# Minibinder design review: CENP-V/GFA domain-containing protein

The target is a CENP-V/GFA domain-containing protein from Dikarya.

Target sequence: MPTSNSHSNFPLSGSAQDGWSKEDEATATCFCGAVQLAFPTQGPGLVNTFVCHCHDCRKITASMFASNFTVADTHLKHLRGQENLTKFSQANTIKTHNSMTNYFCSTCGTLLYRVSSGSPGYSILRIGTIDDFDLQETKLKPQVEQFVEGRVAWLEKLNLGVPQVEGRMATAEDIHG

Starting binder sequence: GSKTYTVEELAEIARDEGILYLGIAMSEMKEGMTEEEMVQAYLDVFAYLGQDLPHYKESVRNMARNTWNN

Computed backbone of the complex, before any changes:
Amino acid sequence: MPTSNSHSNFPLSGSAQDGWSKEDEATATCFCGAVQLAFPTQGPGLVNTFVCHCHDCRKITASMFASNFTVADTHLKHLRGQENLTKFSQANTIKTHNSMTNYFCSTCGTLLYRVSSGSPGYSILRIGTIDDFDLQETKLKPQVEQFVEGRVAWLEKLNLGVPQVEGRMATAEDIHG
Amino acid sequence: GSKTYTVEELAEIARDEGILYLGIAMSEMKEGMTEEEMVQAYLDVFAYLGQDLPHYKESVRNMARNTWNN
Repeated sequence: MPTSNSHSNFPLSGSAQDGWSKEDEATATCFCGAVQLAFPTQGPGLVNTFVCHCHDCRKITASMFASNFTVADTHLKHLRGQENLTKFSQANTIKTHNSMTNYFCSTCGTLLYRVSSGSPGYSILRIGTIDDFDLQETKLKPQVEQFVEGRVAWLEKLNLGVPQVEGRMATAEDIHG
Repeated sequence: GSKTYTVEELAEIARDEGILYLGIAMSEMKEGMTEEEMVQAYLDVFAYLGQDLPHYKESVRNMARNTWNN
């Protein structure tokens, strides 16, 4: 069974085979391999890890929740493919009216990260793009779930053993008012 | 530091804006705190939110440490 060069639990996934993981830095790669980022796995630059159950996160990820980690932009590296990113911005479903911009690989559609106009200098990456799957279960494991009132009912037993924060999701009146 | 927040204000930030913005507000208070005070502030906020089960404490400490180290 093929494994990564330096890690017995570092499976290859997607089309790229050149992801890596070091003591304090690792890569996230889109499915086709055109876009690759490097991020800190600890210390300065790794801000938080969290799950968001809000309806916008479900829609934009086409999944039942978003699994996120936030990186300070000063510690985020675009190793390749920044010019291959496409983006989508919107503010009309957000209670604070900050714009949210999501960045995708234009070739394979992988959602790499989002930024908010309300928190400049931070990028919210998706845990599923991390190449070293062991990190997803250790250093990058979500430490909190937010907007838990949006959790789909058939996942009600999904409990990560972390704090469960209700977010009072926006209503149509809050947004369109 | 130059900015302070009450536990209630911090809890409302976490609810209304999300965990990243809680962390930003906590960072604004960091200059006037020790690491232990940052950990206690996080524990107090999550207790206010009703999220203080004993097995949550490690995650709350990790969140505080991330704020402290950033």

Every structure and binding outcome described here is a computational prediction, not a measurement.

## I19→V and G23→T

The first step makes two changes in the binder's second helix, I19→V and G23→T, and the modelled interaction gets stronger. Valine keeps isoleucine's contacts with target F50 and V144 and its backbone hydrogen bond to target Q146, and now also rests against Q146. Binder T23 grazes target V47 and N48, where glycine has no lasting contact. Replacing glycine may also steady the helix, but the two effects cannot be separated. Both changes carry forward.

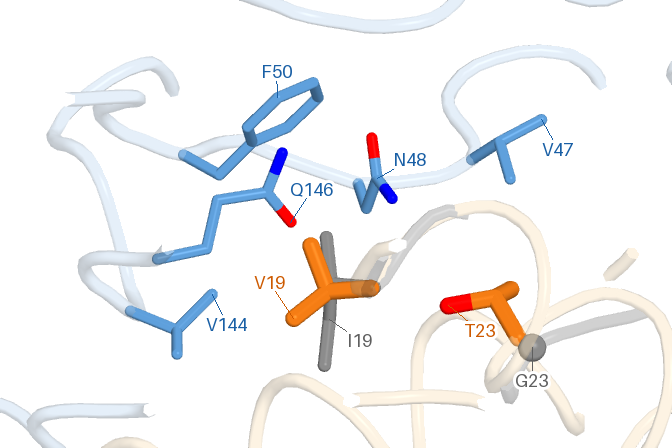
I19→V and G23→T near target V47, N48, F50, V144 and Q146, with old side chains in gray, new ones in orange and target residues in blue. Throughout, dashed lines are the polar contacts of just the one model drawn; the description keeps to bonds found in a majority of the models.

## Y21→K

Y21→K is predicted to improve binding and is kept. The binder's tyrosine hydrogen-bonds to target S116 and lies against G118 and S119. Lysine trades these contacts for a hydrogen bond to the G118 backbone. A flexible side chain with an amino tip may suit this target loop better than a rigid ring.

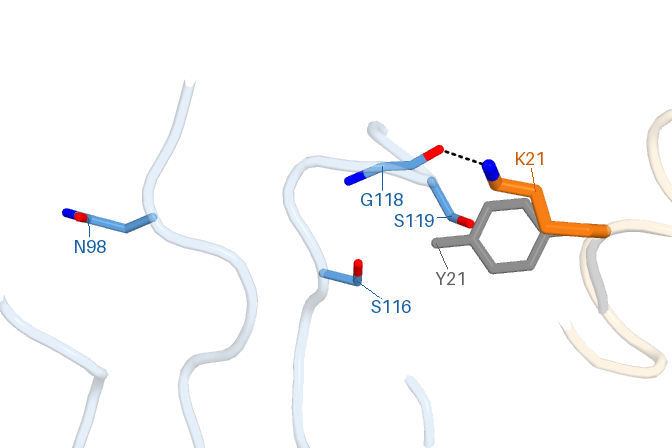
Y21→K beside target N98, S116, G118 and S119.

## A14→L and D16→E

With A14→L and D16→E in the first helix, predicted affinity is essentially unchanged. Leucine settles against target V165, which alanine hardly reaches, but glutamate loses aspartate's salt bridge to target R168. Gains and losses here and elsewhere may cancel. The best design so far keeps A14 and D16.

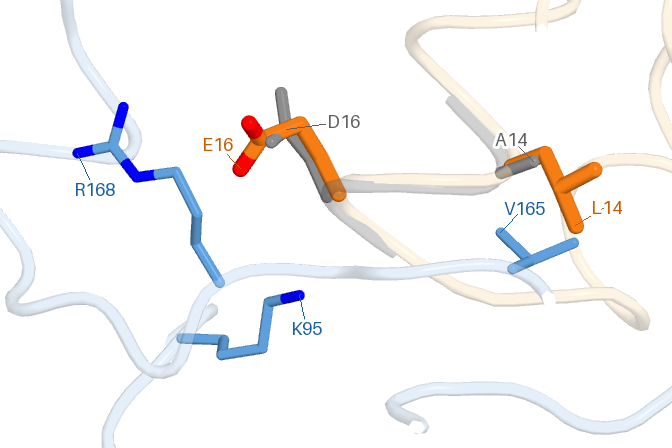
A14→L and D16→E with target K95, V165 and R168.

## S59→D

S59→D, in the fourth helix, underperforms in silico and is dropped. Serine hydrogen-bonds to target Q143 and sits against Q143 and V162. Aspartate instead forms a salt bridge with target K141, and binder N62 also loses its hold on Q143. The new charge pair apparently does not repay these losses, perhaps because a carboxylate is a poor neighbor for the target's nonpolar V162.

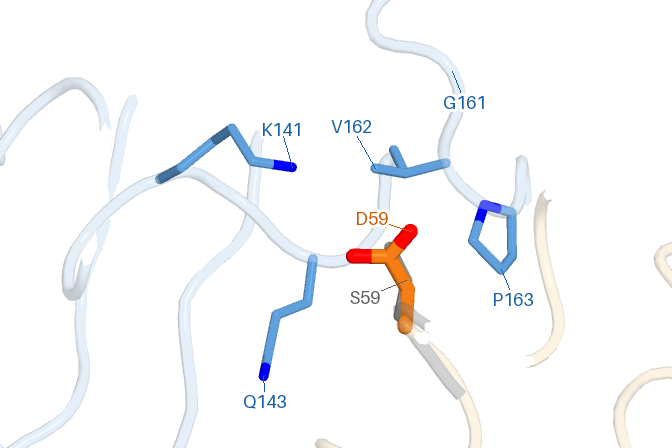
S59→D among target K141, Q143, G161, V162 and P163.

## R15→K

The conservative change R15→K makes no appreciable difference to modelled binding. Lysine loses arginine's hydrogen bond to the backbone of target E166, so that bond seems dispensable. It retains the main-chain hydrogen bond with target R168 and still places a positive charge near that residue. The binder keeps R15.

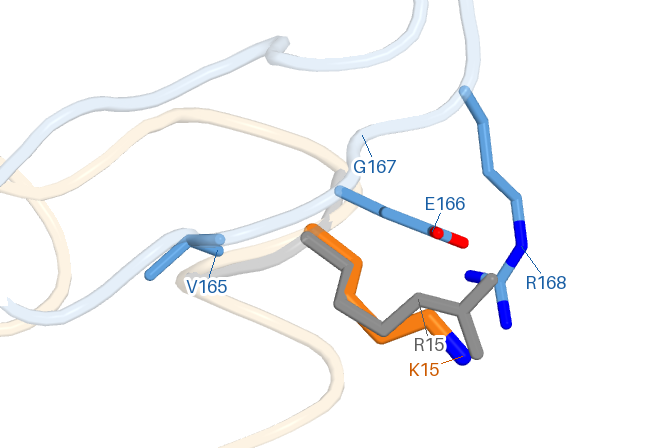
R15→K alongside target V165, E166, G167 and R168.

## R15→E and Y56→H

Combining R15→E with Y56→H brings a large predicted loss, and neither is kept. Glutamate removes the like-charge pairing with target R168, but it also loses the hydrogen bonds to target E166 and R168 and only skims that loop. Histidine stays against target V162 and P163 and gains a hydrogen bond to the V162 backbone, while giving up tyrosine's contact with G161. Either change, or both, could be responsible.

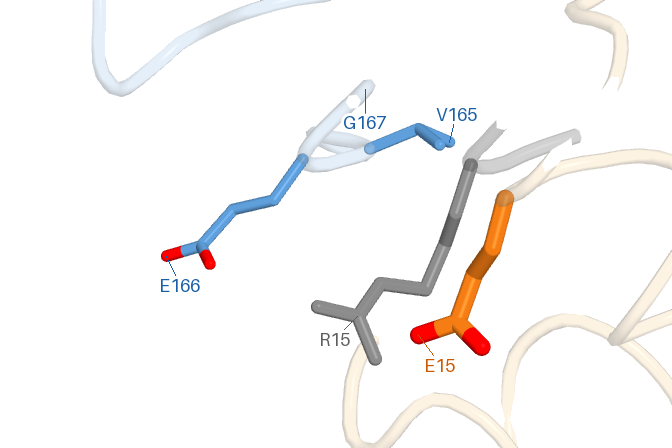
R15→E next to target V165, E166 and G167.

## V19→Y, I24→L, N62→Y and N69→M

This step introduces V19→Y, I24→L, N62→Y and N69→M, and predicted affinity is far lower. The binder can no longer be placed reliably on the target, so there are no new contacts to interpret. Tyrosine may be too large for the space that binder V19 fills against target F50, V144 and Q146, though the other changes could matter as much. All four are discarded.

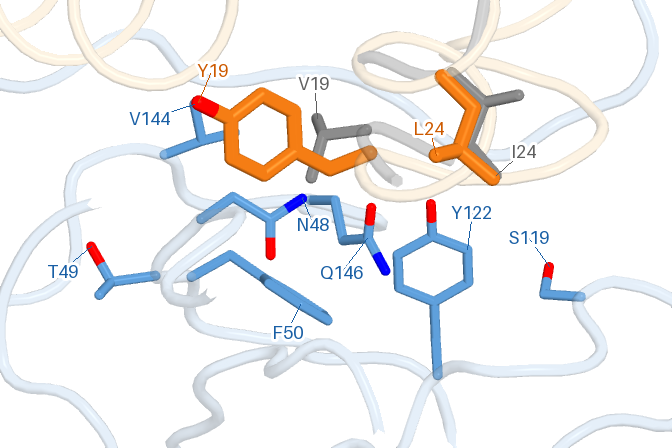
V19→Y and I24→L with target residues including F50, S119, Y122, V144 and Q146.

## A14→L, D16→E, V19→I and S59→V

A variant carrying A14→L, D16→E, V19→I and S59→V outperforms the best design so far in silico and replaces it. Binder L14 meets target V165, and this time binder E16 both lies against target R168 and holds the salt bridge. Isoleucine keeps the contacts with target F50 and V144 and the backbone hydrogen bond to Q146. Binder V59 gives up serine's hydrogen bond but still fits against target Q143 and V162.

Elsewhere, binder T23 and Y56 gain hydrogen bonds to target N48 and the V162 backbone, respectively, while binder N62 releases target Q143. Because A14→L and D16→E are neutral as a pair, the predicted gain probably involves I19, V59 or their interplay with that pair.

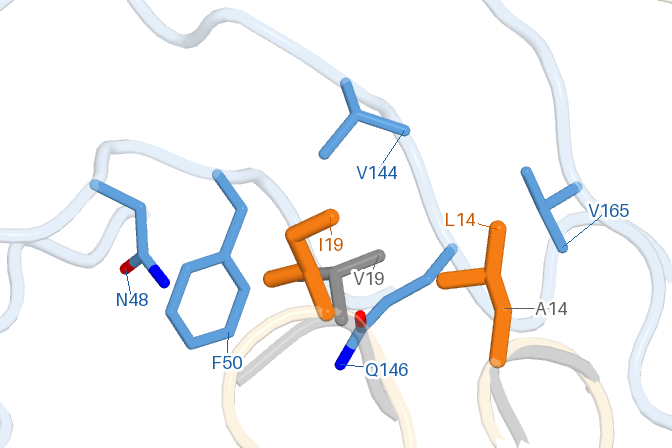
V19→I and A14→L with target N48, F50, V144, Q146 and V165.

## H55→E

H55→E yields a predicted gain and carries forward. Histidine rests on target G161, whereas glutamate only brushes it and finds no new partner. The contacts do not explain this result. An effect on the binder's own helix or on longer-range electrostatics is possible.

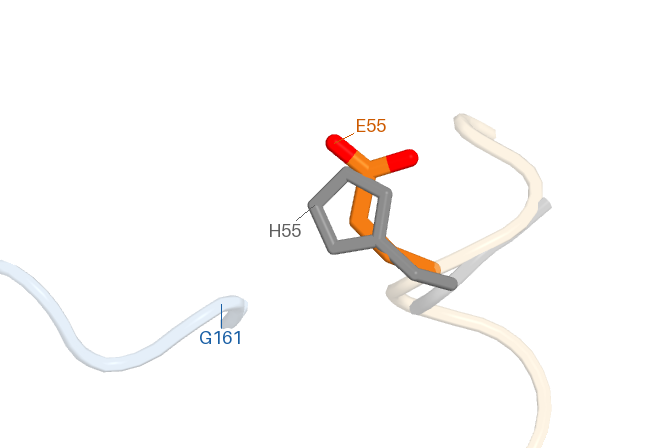
H55→E near target G161.

## E55→D

After E55→D, the modelled interaction gets much weaker, so E55 stays. Aspartate has the same charge on a shorter side chain and makes no persistent contact with the target. Losing a faint touch on target G161 hardly accounts for so large an effect. Aspartate is generally less favorable in helices than glutamate, so it may unsettle the binder's fourth helix.

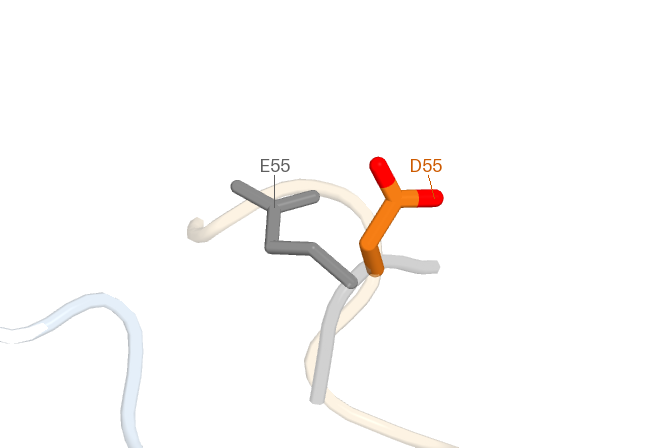
E55→D on the binder, with no target residue near enough to be shown.

## I19→L, Y56→T, M63→L and N70→Q

Together, I19→L, Y56→T, M63→L and N70→Q are predicted to impair binding, and none is retained. Binder L19 keeps isoleucine's contacts and adds target N48. Binder Q70 preserves the hydrogen bonds to the backbone of target G45 and L46 while shifting from P44 to V47. The clearer losses are at binder T56, which gives up target G161 and the hydrogen bond to V162, and at binder L63, which no longer reaches target P163. Thinner coverage of that target loop is a plausible cause, although no change is isolated.

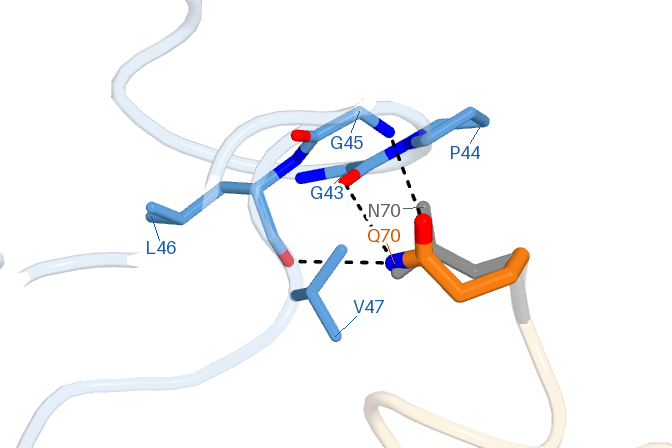
N70→Q beside target G43, P44, G45, L46 and V47.

## N69→T

N69→T leaves predicted affinity about where it is, and the binder keeps N69. Asparagine makes only glancing contact with target P44, and threonine does little more with G43 and P44. Neither seems to contribute much at this edge of the interface.

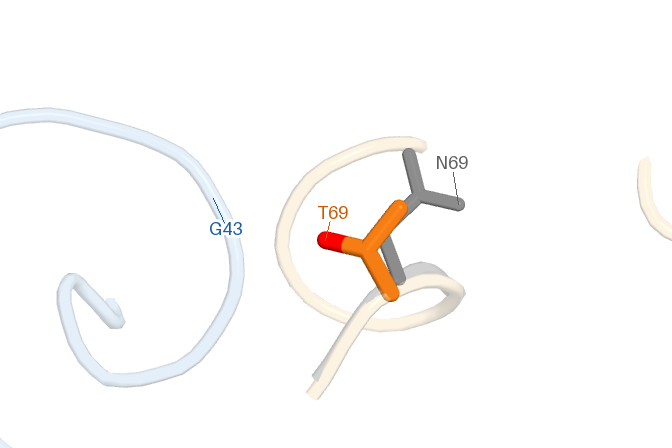
N69→T near target G43.

## L14→S and I24→Y

The pair L14→S and I24→Y underperforms by a wide margin in silico and is set aside. Serine largely loses leucine's nonpolar contact with target V165. Tyrosine keeps isoleucine's contacts with target S119 and Y122 and adds P120. The cost may come from lost hydrophobic packing at binder position 14, from extra bulk at position 24, or from both.

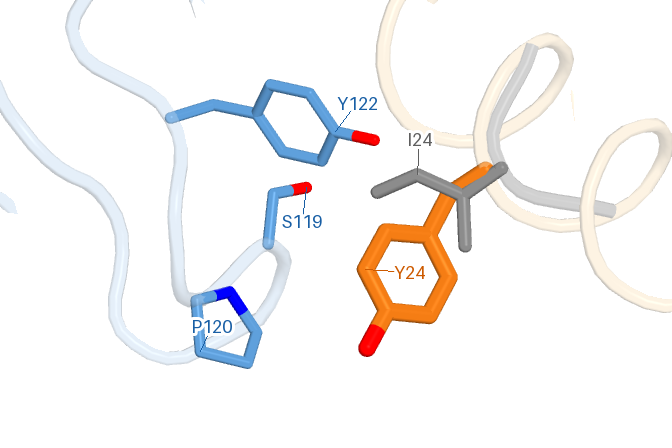
I24→Y against target S119, P120 and Y122.

## V59→F

Predicted affinity is much lower with V59→F, so valine remains. Phenylalanine touches the same target residues, Q143 and V162, and binder F46 regains contact with target V144. However, binder Y56 loses its hydrogen bond to the backbone of target V162. The larger ring may push the fourth helix out of its close fit with this loop.

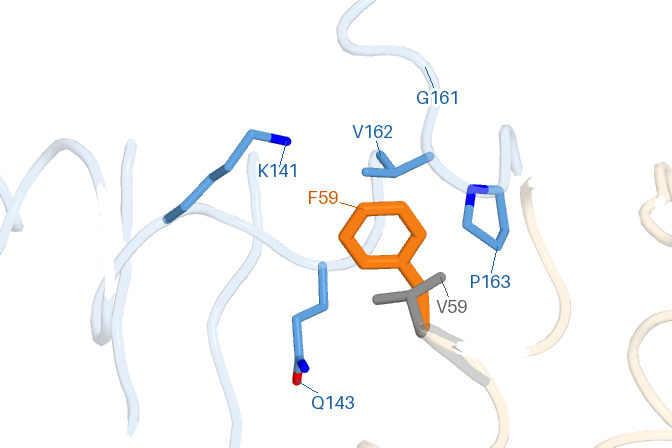
V59→F among target K141, Q143, G161, V162 and P163.

## Y56→V

Y56→V causes a large predicted loss and is not adopted. Tyrosine spans target G161, V162 and P163 and hydrogen-bonds to the V162 backbone, whereas valine reaches only P163. A new contact between binder V59 and target P163 does not compensate. This single change suggests that tyrosine's reach, flat ring and hydrogen bond suit the loop, in line with the predicted losses of the variants containing H56 or T56.

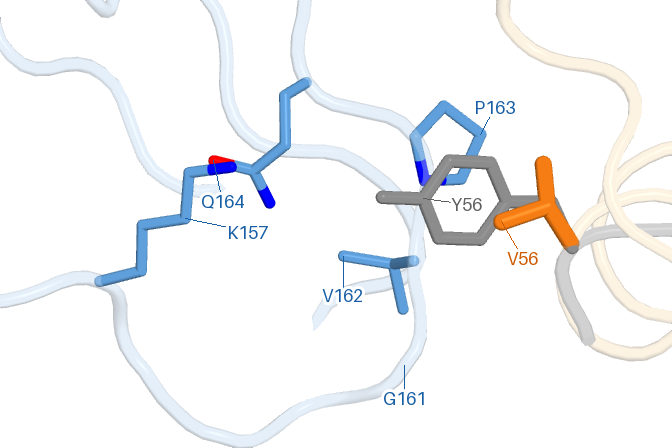
Y56→V with target K157, G161, V162, P163 and Q164.

## The resulting design

The best design overall is the one reached with H55→E. It differs from the start by A14→L, D16→E, Y21→K, G23→T, H55→E and S59→V. Its predicted binding is far stronger than that of the starting design, and its interface is modelled with confidence.

Final binder sequence: GSKTYTVEELAEILREEGILKLTIAMSEMKEGMTEEEMVQAYLDVFAYLGQDLPEYKEVVRNMARNTWNN

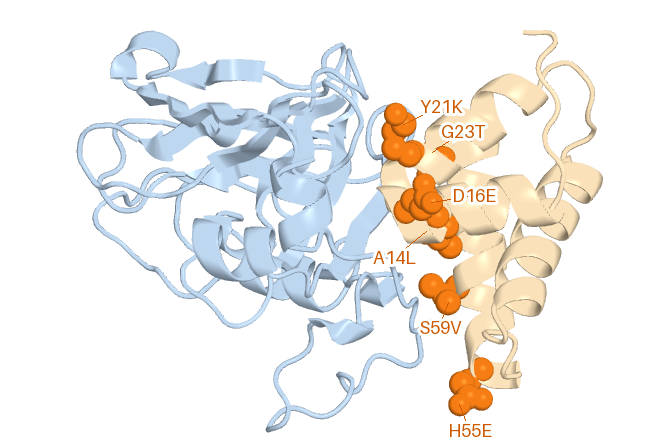
The whole final complex, with the target in pale blue, the binder in pale orange and the side chains that differ from the start as orange spheres.

## What this target wants from a binder

The predictions favor close coverage of the target loop from G161 to V165. Binder Y56 has the clearest support, lying along the loop and bonding to its backbone. Nearby, position 59 does best in designs with a compact, uncharged side chain such as valine. Binder L14, F46 and M63 add nonpolar contact, and binder Q51 hydrogen-bonds to the backbone of target Q164.

On the second helix, the favored design uses medium-sized aliphatic residues: I19 against target F50 and V144, and L20 and I24 around target Y122. Polar groups border these patches, with binder K21 bonding to the backbone of target G118, T23 to target N48, and N70 to the backbone of target G45 and L46. The binder's acidic E12 and E16 pair with target R168. Binder position 15 accepts arginine or lysine, and position 55 prefers glutamate despite making little contact.

The predictions argue against aspartate at binder position 55, aspartate or phenylalanine at 59, and valine at 56. R15→E, L14→S, V19→Y, I24→Y and the other replacements of Y56 also call for caution, although each appears only alongside other changes, so its own share of the predicted loss is unknown.